# Antibody edits against an IS4 family transposase

The antibody covered a mostly helical surface of a bacterial IS4 family transposase, where arginines and acidic side chains surrounded a nonpolar patch of alanine, leucine and tryptophan. All structures and binding outcomes described here were computational estimates, and none was measured.

Target sequence: MSSPPPTSHSALARFLLTVALIGSRQLQRQCQRIQRDIDALSDEALLAWVQRSPTWSLRRWLTVAELIKRGHRWRDIHPRQ

Starting antibody Fv: VH: QVQLQESGPGLVKPSETLSLTCTVSGFLYINLEIHWVRQAPGKGLEWLGVISYGGSPNYNTPFTSRLTISVDTSKNQFSLKLSSVTAADTAVYYCAREVHLALEHWGQGTLVTVSS VL: EIVLTQSPDFQSVTPKEKVTITCRASQSVLTILHWYQQKPDQSPKLLIKHASELMSGIPSRFSGSGSGTDFTLTINSLEAEDAATYYCQQSFVYPDTFGQGTKLEIK

Predicted structure:
């Protein structure tokens, strides 16, 4: 739960910075967890994972990035309609 | 260790809604994906659907009009609702956790009988 | 939808013999095919994932092979405890599908 509102501008600034830092660390941890799963998967499994991941998900973006890093072309990851 | 348990009423009347809960315990990541699979007495396994990270479900085609799968992430509870049931919906219902595309952890299953 | 057809539907087998169960997919699932064992009144248990990866705690007499459309589960030297129904499952594309099952009994 959030703290009570700060009583001054300096206290408010420290509170907002603290919330921003916590959010950044949580995002970093989520990316690391997803990347560990991605690193354990074959190219074929990653291709399936892209198709099964929601379009606006962190997992889909990280999976696509890994497939490109492994040498797959965008066309082969996202077949043309 | 991850454990799943299905719960809900064992008897449902025709035309009503079947409602089940899957409670997941143990260590969980945000990449939790829970599938629902059923098995009519003496029959094979039938995939119903999945709810993926972020609460986005996917349903097997015959069930798209009757099935709702949802999650309450604060309680690690997953719900299945199947409306307008008939005797053909009598089955053991399982929830299962996907790990790397395979269903590694299964609940013990709960029998739901549709009868007057 | 990808249809998985198992063969045989049923087999009665003498202990210590080799058993081969096949699963044929109606279109390629690459290697994204899994095998489950289900004993009476129990939940399915994952034996092999990704066509050939044996799960921890599963006896080494179980093995899997195949890719594309043709897959095989092999039990080298059947034990009495292996009497069960076996299912293949693909998770390459939605909807996920299961084979119709293969029931093994001990002769």
């Amino acid at each position: 739960m959030s703290s009570p509102p700060p009583t001054s501008h300096s206290a408010l600034a420290r509170f907002l910075l603290t919330v921003a830092l916590i959010g950044s660390r949580q995002l970093q941890r989520q990316c690391q967890r997803i990347q560990r799963d991605i690193d354990a998967l074959s190219d074929e499994a990653l291709l399936a994972w892209v198709q099964r991941s929601p379009t606006w998900s962190l997992r889909r973006w990280l999976t696509v990035a890994e497939l490109i890093k492994r040498g797959h072309r965008w066309r082969d990851i996202h077949p043309r309609q | 260790q991850v454990q799943l348990q299905e719960s809900g009423p064992g008897l449902v009347k025709p035309s009503e809604t079947l409602s089940l809960t899957c409670t997941v315990s143990g260590f969980l990541y945000i990449n939790l994906e829970i599938h629902w699979v059923r098995q009519a007495p003496g029959k094979g396994l039938e995939w119903l659907g999945v709810i993926s990270y972020g609460g986005s479900p996917n349903y097997n085609t015959p069930f798209t009009s009757r099935l709702t799968i949802s999650v309450d992430t604060s309680k690690n509870q997953f719900s299945l609702k199947l409306s307008s049931v008939t005797a053909a919906d009598t089955a053991v219902y399982y929830c299962a956790r996907e790990v790397h595309l395979a269903l590694e952890h299964w609940g013990q299953g709960t029998l739901v009988t549709v009868s007057s | 939808e990808i249809v998985l057809t198992q063969s045989p539907d049923f087999q009665s087998v003498t202990p210590k013999e080799k058993v081969t169960i096949t699963c044929r997919a109606s279109q390629s699932v690459l290697t994204i095919l899994h095998w489950y064992q289900q004993k009476p009144d129990q939940s399915p248990k994952l034996l092999i994932k990704h066509a050939s990866e044996l799960m921890s705690g599963i006896p080494s007499r179980f093995s899997g092979s195949g890719s594309g459309t043709d897959f095989t589960l092999t039990i080298n030297s059947l034990e009495a405890e292996d009497a069960a129904t076996y299912y293949c499952q693909q998770s390459f594309v939605y909807p996920d599908t299961f084979g119709q099952g293969t029931k093994l009994e001990i002769k």

Numbering is sequential along each chain, and antibody residues are marked heavy or light. In the starting model, CDR-H1 lay against target Gln30, Arg33 and Asp37, while CDR-H3 covered the nonpolar patch around target Ala45, Ala48 and Trp49. CDR-L1 met target Glu44, and heavy Glu98 and light Asp96 formed salt bridges with target Arg52. Each candidate was made from and compared with the baseline, the best design up to that point.

1. The first candidate carried arginine in place of heavy His100 and threonine in place of both light Ser91 and light Val93. Predicted binding was stronger. In CDR-H3, histidine had hydrogen-bonded to target Asp37 and rested against target Leu41. Arginine kept the packing and formed a salt bridge with the aspartate. In CDR-L3, light Thr91 preserved a backbone hydrogen bond to target Arg52, and light Thr93 stayed peripheral. CDR-H1 also gained contacts. Charge pairing plausibly helped, although the edits were not tested separately. All three were carried forward.

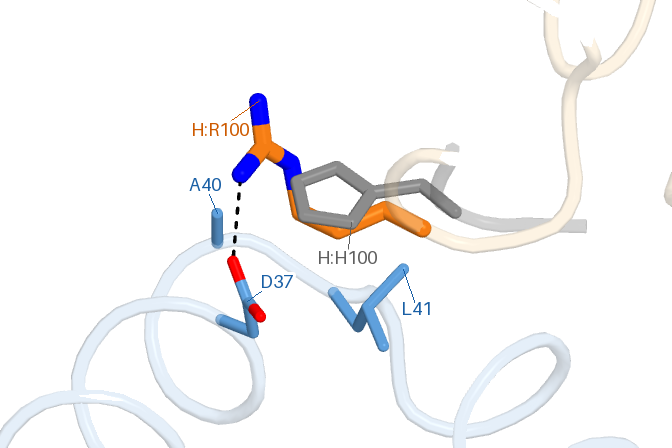
Arginine in place of heavy His100 near target Asp37, Ala40 and Leu41, with the old side chain gray, the new one orange and target residues blue. The close-ups each come from a single predicted structure, whose polar contacts are dashed; the text counts only contacts that most of the models share.

2. Aspartate in place of heavy Tyr29, glutamine in place of heavy Asn31 and glutamate in place of light Tyr94 were together computed to be strongly unfavorable. In the baseline, heavy Tyr29 had engaged target Arg33 and Asp37, heavy Asn31 had met target Ile34 and Arg59, and light Tyr94 had leaned on target Arg52. The candidate could not be placed reliably, so its contacts were unknown. Losing two aromatic rings, or bringing an acid near target Asp37, may have contributed.

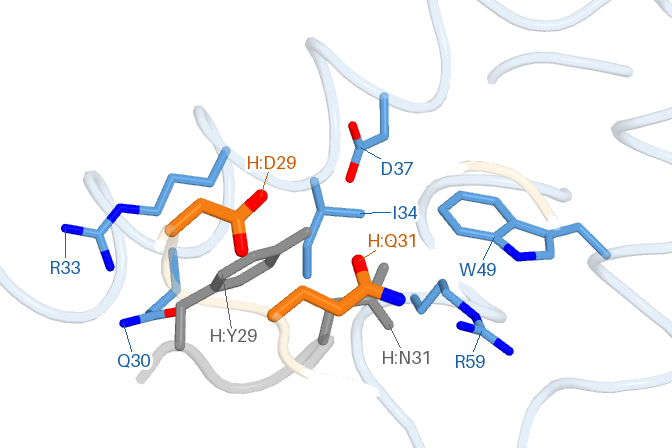
Aspartate in place of heavy Tyr29 and glutamine in place of heavy Asn31, overlaid on the baseline pose near target Arg33, Ile34, Asp37 and Arg59.

3. With lysine in place of light Thr31, leucine in place of light Ile32 and alanine in place of light Thr93, predicted affinity decreased. Light Thr31 had hydrogen-bonded to target Glu44, whereas lysine found no lasting partner despite its complementary charge. The leucine still touched target Ala45 and the alanine remained marginal, but light Phe92 lost contact with target Ala48. A looser light-chain edge was a likely explanation.

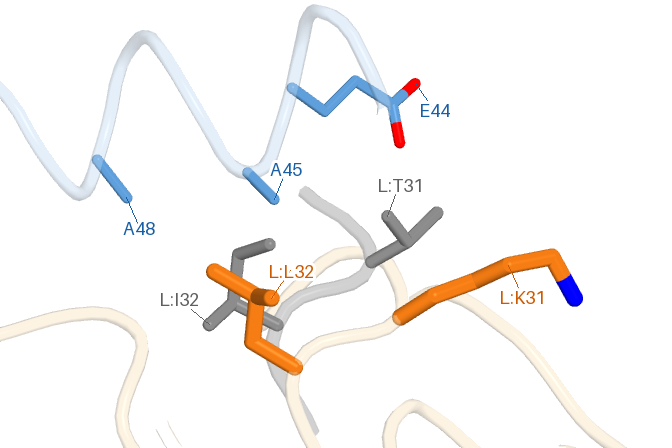
Lysine in place of light Thr31 and leucine in place of light Ile32, with target Glu44, Ala45 and Ala48.

4. This candidate combined asparagine in place of heavy Arg100 with leucine in place of both light Ile32 and light Tyr94. The calculation strongly disfavored it. The old residues had contacted target Asp37 and Leu41, Ala45, and Arg52, respectively, and no dependable arrangement emerged for their replacements. Short, neutral asparagine could not have supplied arginine's salt bridge, which offered one possible reason.

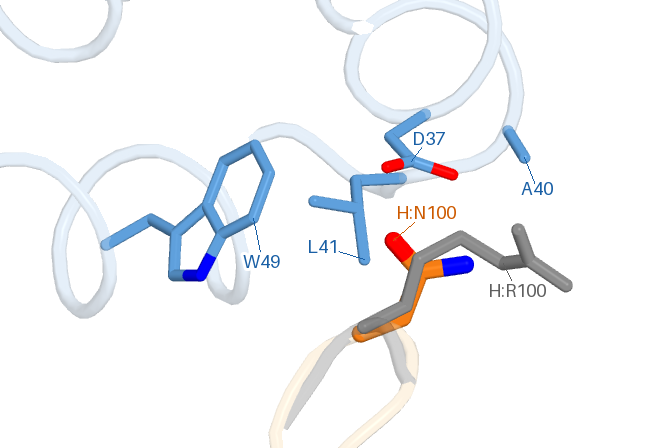
Asparagine in place of heavy Arg100, overlaid on the baseline pose near target Asp37, Leu41 and Trp49.

5. Predicted binding was much weaker with alanine in place of heavy Asn31, histidine in place of heavy Arg100 and aspartate in place of light Tyr94. The edits removed the side chains that had hydrogen-bonded to target Arg59, paired with target Asp37 and covered part of target Arg52. The modelled complex was again too uncertain to interpret. As in candidate 2, an acid at light position 94 may have been poorly suited to an arginine that already had acidic partners, but neither candidate isolated that edit.

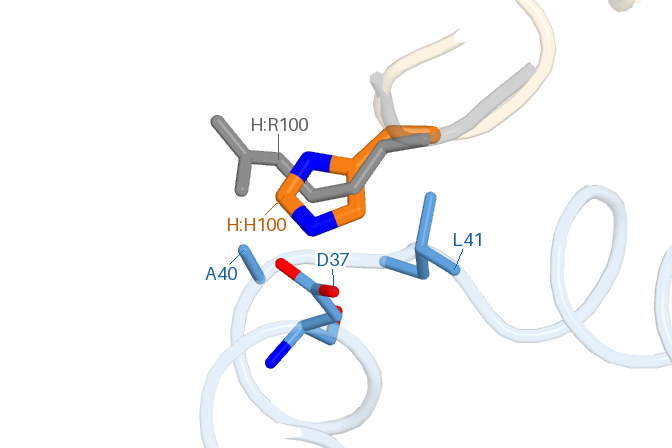
Histidine in place of heavy Arg100, overlaid on the baseline pose near target Asp37, Ala40 and Leu41.

6. Glycine in place of light Leu30 left predicted affinity essentially unchanged. The CDR-L1 leucine had rested against target Glu44, which glycine only grazed. That contact between a nonpolar side chain and a charged one apparently contributed little. The baseline was kept.

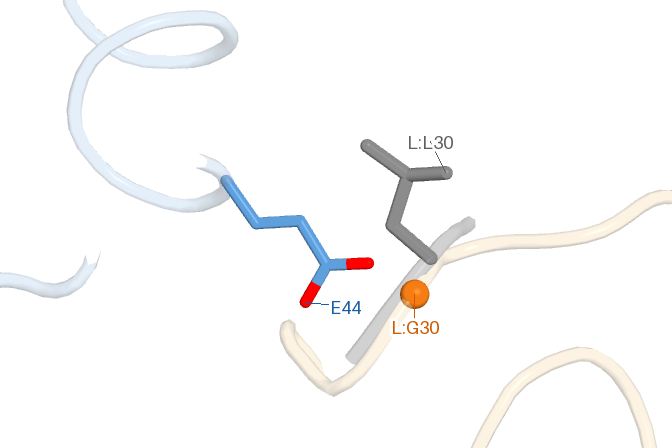
Glycine in place of light Leu30, beside target Glu44.

7. Lysine in place of heavy Arg100 was computed to be unfavorable. Lysine retained both the salt bridge to target Asp37 and the packing against target Leu41. Nearby, however, heavy Phe27 came away from target Arg33, and heavy Tyr29 lost its hydrogen bond to target Asp37. Positive charge alone thus seemed insufficient, and arginine's broad, flat guanidinium group may have better supported the neighboring loop.

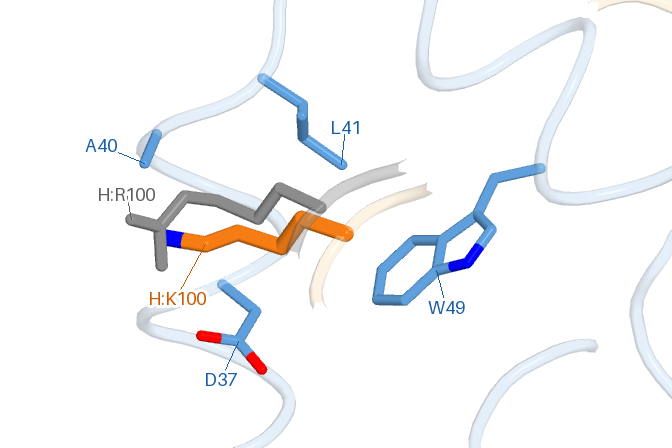
Lysine in place of heavy Arg100, with target Asp37, Leu41 and Trp49.

8. The next edits were aspartate in place of heavy Asn31, glycine in place of light Leu30 and valine in place of light Leu33. Predicted affinity increased. The antibody shifted on the target, and heavy position 31 exchanged its hydrogen bond to target Arg59 for a salt bridge with target Arg33. It still touched target Ile34, though it now sat near the like charge of target Asp37. Heavy Phe27 moved from target Arg33 to Gln26 and Gln30, heavy Leu28 reached target Ile22, and heavy Tyr29 gave up its hydrogen bond to target Asp37. The glycine had been neutral alone and light position 33 made no stable contact, so the aspartate was the likeliest contributor, though this was unproven. All three edits entered the baseline.

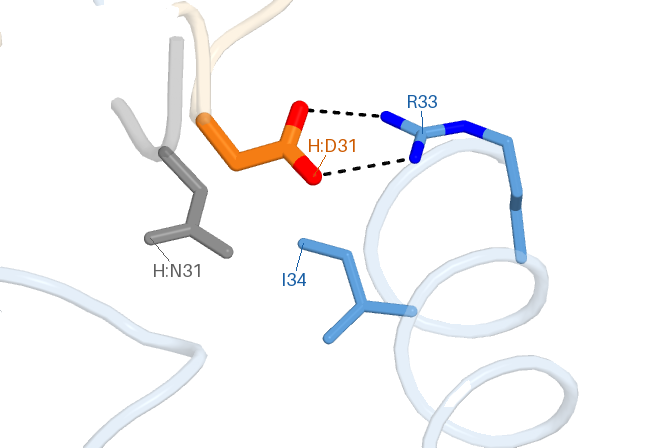
Aspartate in place of heavy Asn31 near target Arg33 and Ile34, with the earlier antibody overlaid on the new pose.

9. Phenylalanine in place of heavy Leu101 was favored by the calculation. Leucine had contacted target Ala45, Trp49 and Arg52, and the ring kept these while also reaching target Ala48. Alanines leave room on a helix surface, and the larger, flat side chain probably filled it better. Heavy Tyr29 lost contact with target Arg33, but close approaches between like charges also disappeared, namely heavy Asp31 with target Asp37 and heavy Arg97 with target Arg33. This candidate became the baseline.

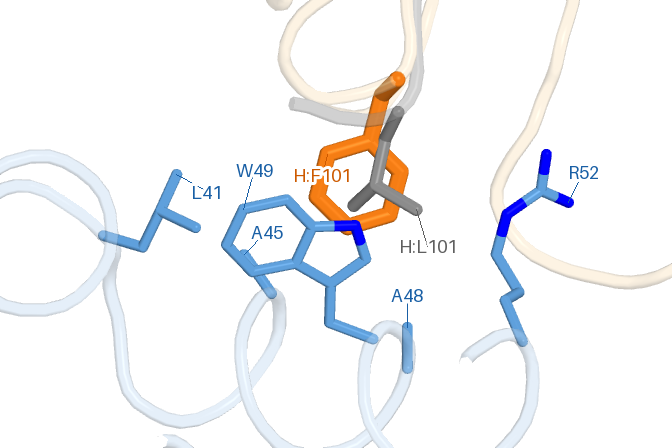
Phenylalanine in place of heavy Leu101, with target Ala45, Ala48, Trp49 and Arg52.

10. With tryptophan in place of heavy Ile51, predicted affinity decreased sharply. This CDR-H2 isoleucine had only brushed target Arg14, and tryptophan made no consistent contact. Heavy Tyr53 gained interactions with target Arg14 and Thr18, but heavy Leu28 lost its hold on target Leu21, Ile22 and Gln30. The bulky ring probably acted indirectly, by disturbing the adjacent CDR-H1.

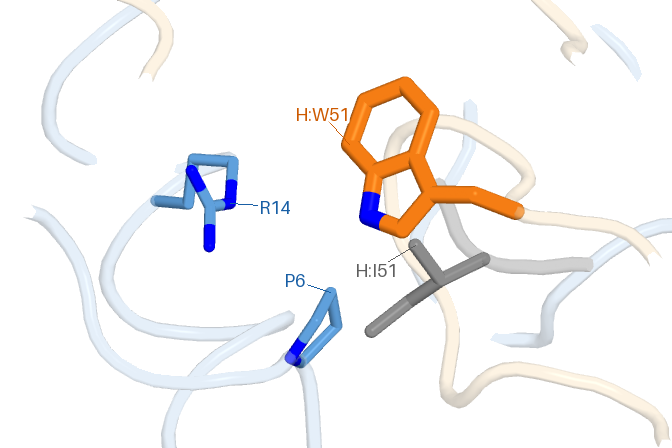
Tryptophan in place of heavy Ile51, with target Pro6 and Arg14.

11. Phenylalanine in place of heavy Gly55 gave weaker predicted binding. Glycine's backbone hydrogen bond to target Arg14 gave way to ring contacts with the target loop at Pro54, Trp56 and Ser57. Meanwhile, heavy Phe27 left target Gln30, and heavy Leu28 left target Leu21 and Ile22. The new packing apparently did not repay those losses.

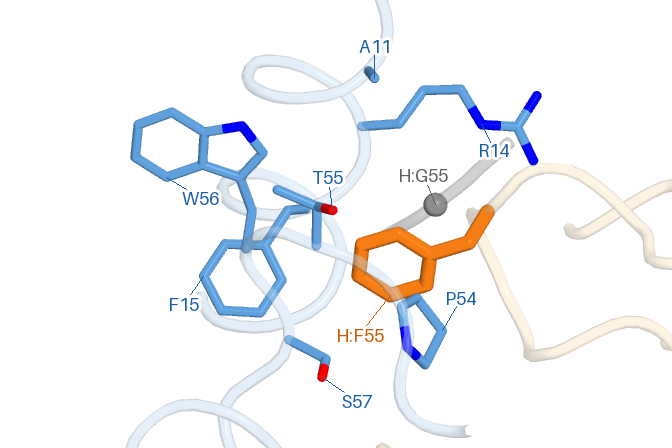
Phenylalanine in place of heavy Gly55, with target Arg14, Pro54, Trp56 and Ser57.

12. Leucine in place of light Tyr94 was computed to be about neutral. It lay against target Arg52 as tyrosine had, suggesting that an aromatic ring was dispensable there. Heavy Leu28 gained contact with target Thr18, and heavy Arg100 recovered the salt bridge to target Asp37, which the baseline by then lacked. Neither brought a clear net benefit, and the edit was not kept.

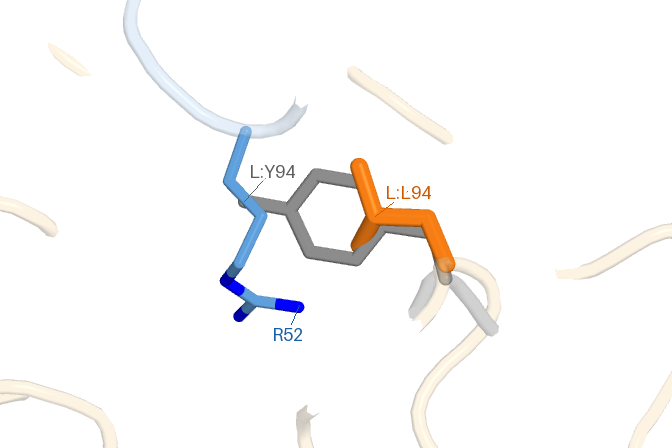
Leucine in place of light Tyr94, beside target Arg52.

13. For tryptophan in place of heavy Tyr53, predicted binding was far weaker. Tyrosine had rested on target Thr18 and made a backbone hydrogen bond to target Arg14, whereas tryptophan hardly reached that arginine. Heavy Ser56 picked up target Pro54, but CDR-H1 again lost packing against target Leu21, Ile22 and Gln30. The larger ring seemed not to fit against this helix.

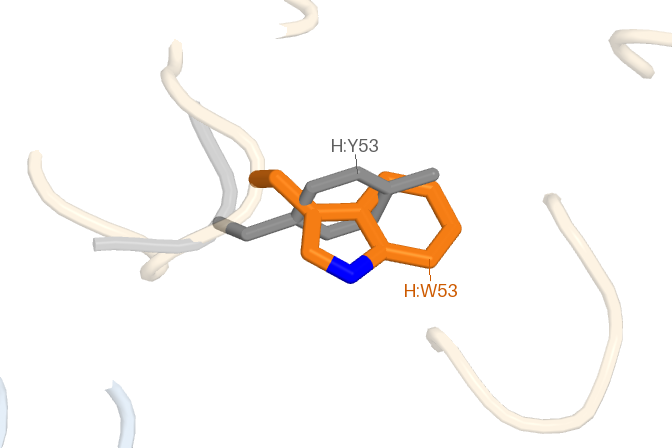
Tryptophan in place of heavy Tyr53, with the earlier antibody overlaid on the new pose.

14. A candidate with glutamate in place of heavy Asp31, phenylalanine in place of heavy Tyr53 and tyrosine in place of heavy Phe101 was strongly disfavored by the calculation. The longer acid lost the salt bridge to target Arg33 and turned to the backbone of target Leu58 and Arg59. Heavy Phe53 touched target Arg14 but lost its backbone hydrogen bond and its contact with target Thr18. Heavy Ser52 and Gly54 lost backbone hydrogen bonds as well. Heavy Tyr101 hydrogen-bonded to the backbone of target Ala45 and Trp49 but no longer packed against the alanines. Any of these changes could have contributed.

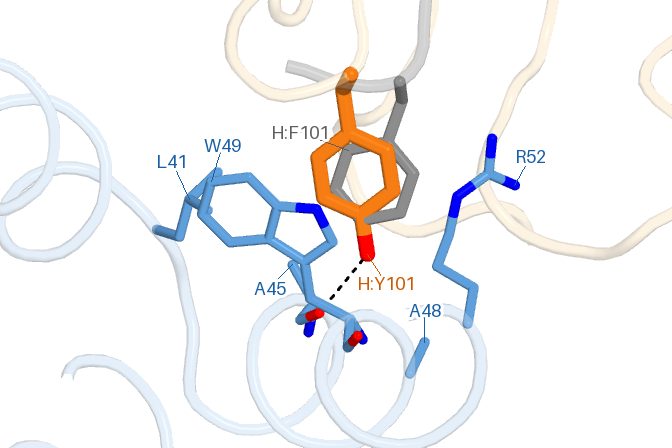
Tyrosine in place of heavy Phe101, with target Leu41, Ala45, Ala48, Trp49 and Arg52.

15. Proline in place of heavy Ile30, leucine in place of heavy Phe101 and serine in place of light Thr91 greatly decreased predicted affinity. Isoleucine had nestled among target Phe15, Thr18, Val19, Ile22, Leu27 and Leu58, with a backbone hydrogen bond to target Gln30. Proline, which is shorter and lacks a backbone NH, merely skimmed that glutamine, and the antibody shifted. The leucine lost target Ala48, while the serine kept the backbone bond to target Arg52. Vacating the hydrophobic pocket was plausibly the main cost, although that edit was not tested alone.

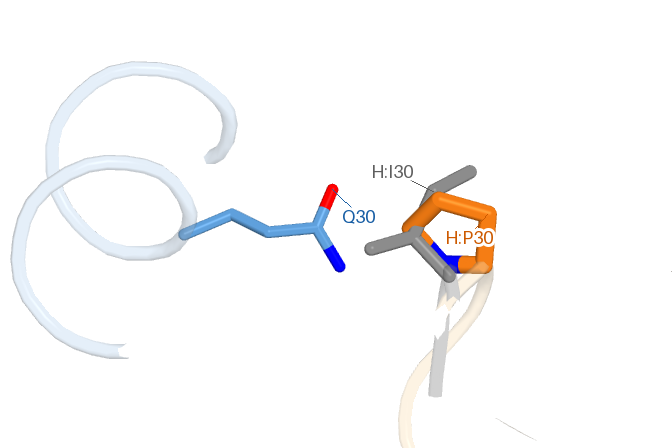
Proline in place of heavy Ile30 near target Gln30, with the earlier antibody overlaid on the new pose.

16. Isoleucine in place of heavy Leu28 was combined with threonine in place of heavy Ser52 and leucine in place of heavy Phe101. The set was computed to be highly unfavorable. Heavy position 28 lost its packing against target Leu21 and Ile22 and its backbone bond to target Gln30. The threonine kept target Pro54 but lost the backbone bond to target Arg14, and the leucine again fell short of target Ala48. Isoleucine and threonine both branch next to the backbone, which may have strained these loops, but the individual effects were unresolved.

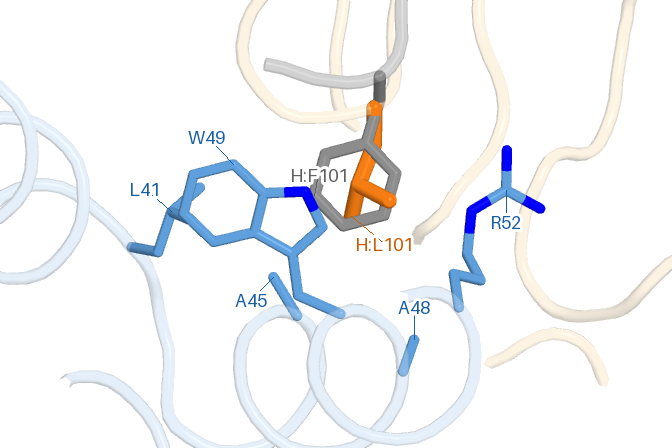
Leucine in place of heavy Phe101, with target Ala45, Ala48, Trp49 and Arg52.

Candidate 9 was the best design overall, with a confidently modelled interface and much stronger predicted binding than the starting antibody. It carried heavy Asp31, Arg100 and Phe101, together with light Gly30, Val33, Thr91 and Thr93.

Final antibody Fv: VH: QVQLQESGPGLVKPSETLSLTCTVSGFLYIDLEIHWVRQAPGKGLEWLGVISYGGSPNYNTPFTSRLTISVDTSKNQFSLKLSSVTAADTAVYYCAREVRFALEHWGQGTLVTVSS VL: EIVLTQSPDFQSVTPKEKVTITCRASQSVGTIVHWYQQKPDQSPKLLIKHASELMSGIPSRFSGSGSGTDFTLTINSLEAEDAATYYCQQTFTYPDTFGQGTKLEIK

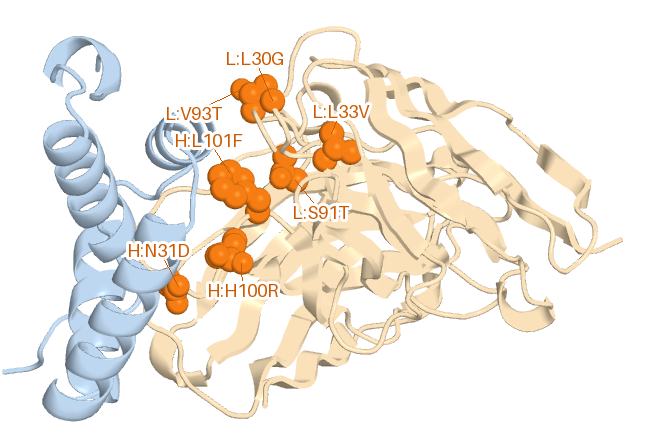
The whole final complex, with the target pale blue, the antibody pale orange and side chains that differ from the start as orange spheres.

The predictions favored a binder that filled two nonpolar sites and paired the charges around them. Heavy Ile30 occupied the pocket near target Phe15 and Leu27, with heavy Leu28 and Phe27 packed alongside. At heavy position 101, phenylalanine suited the alanine patch and was the only edit to improve predicted binding on its own. The favored designs placed a short acid at heavy position 31 facing target Arg33, and arginine rather than lysine at heavy position 100 beside target Asp37, although that salt bridge was absent from the final model. Heavy Glu33 paired with target Arg59, and heavy Glu98 and light Asp96 with target Arg52, but none of these was varied.

The calculation disfavored added bulk at heavy positions 51, 53 and 55, where CDR-H2 approached target Arg14 through backbone hydrogen bonds, and each such edit also cost CDR-H1 packing. Proline at heavy position 30, branching next to the backbone at heavy positions 28 and 52, and acids at light position 94 all appeared in disfavored combinations, which made them less certain things to avoid. The predictions left the most freedom at light position 30, which tolerated glycine, and light position 94, which tolerated leucine.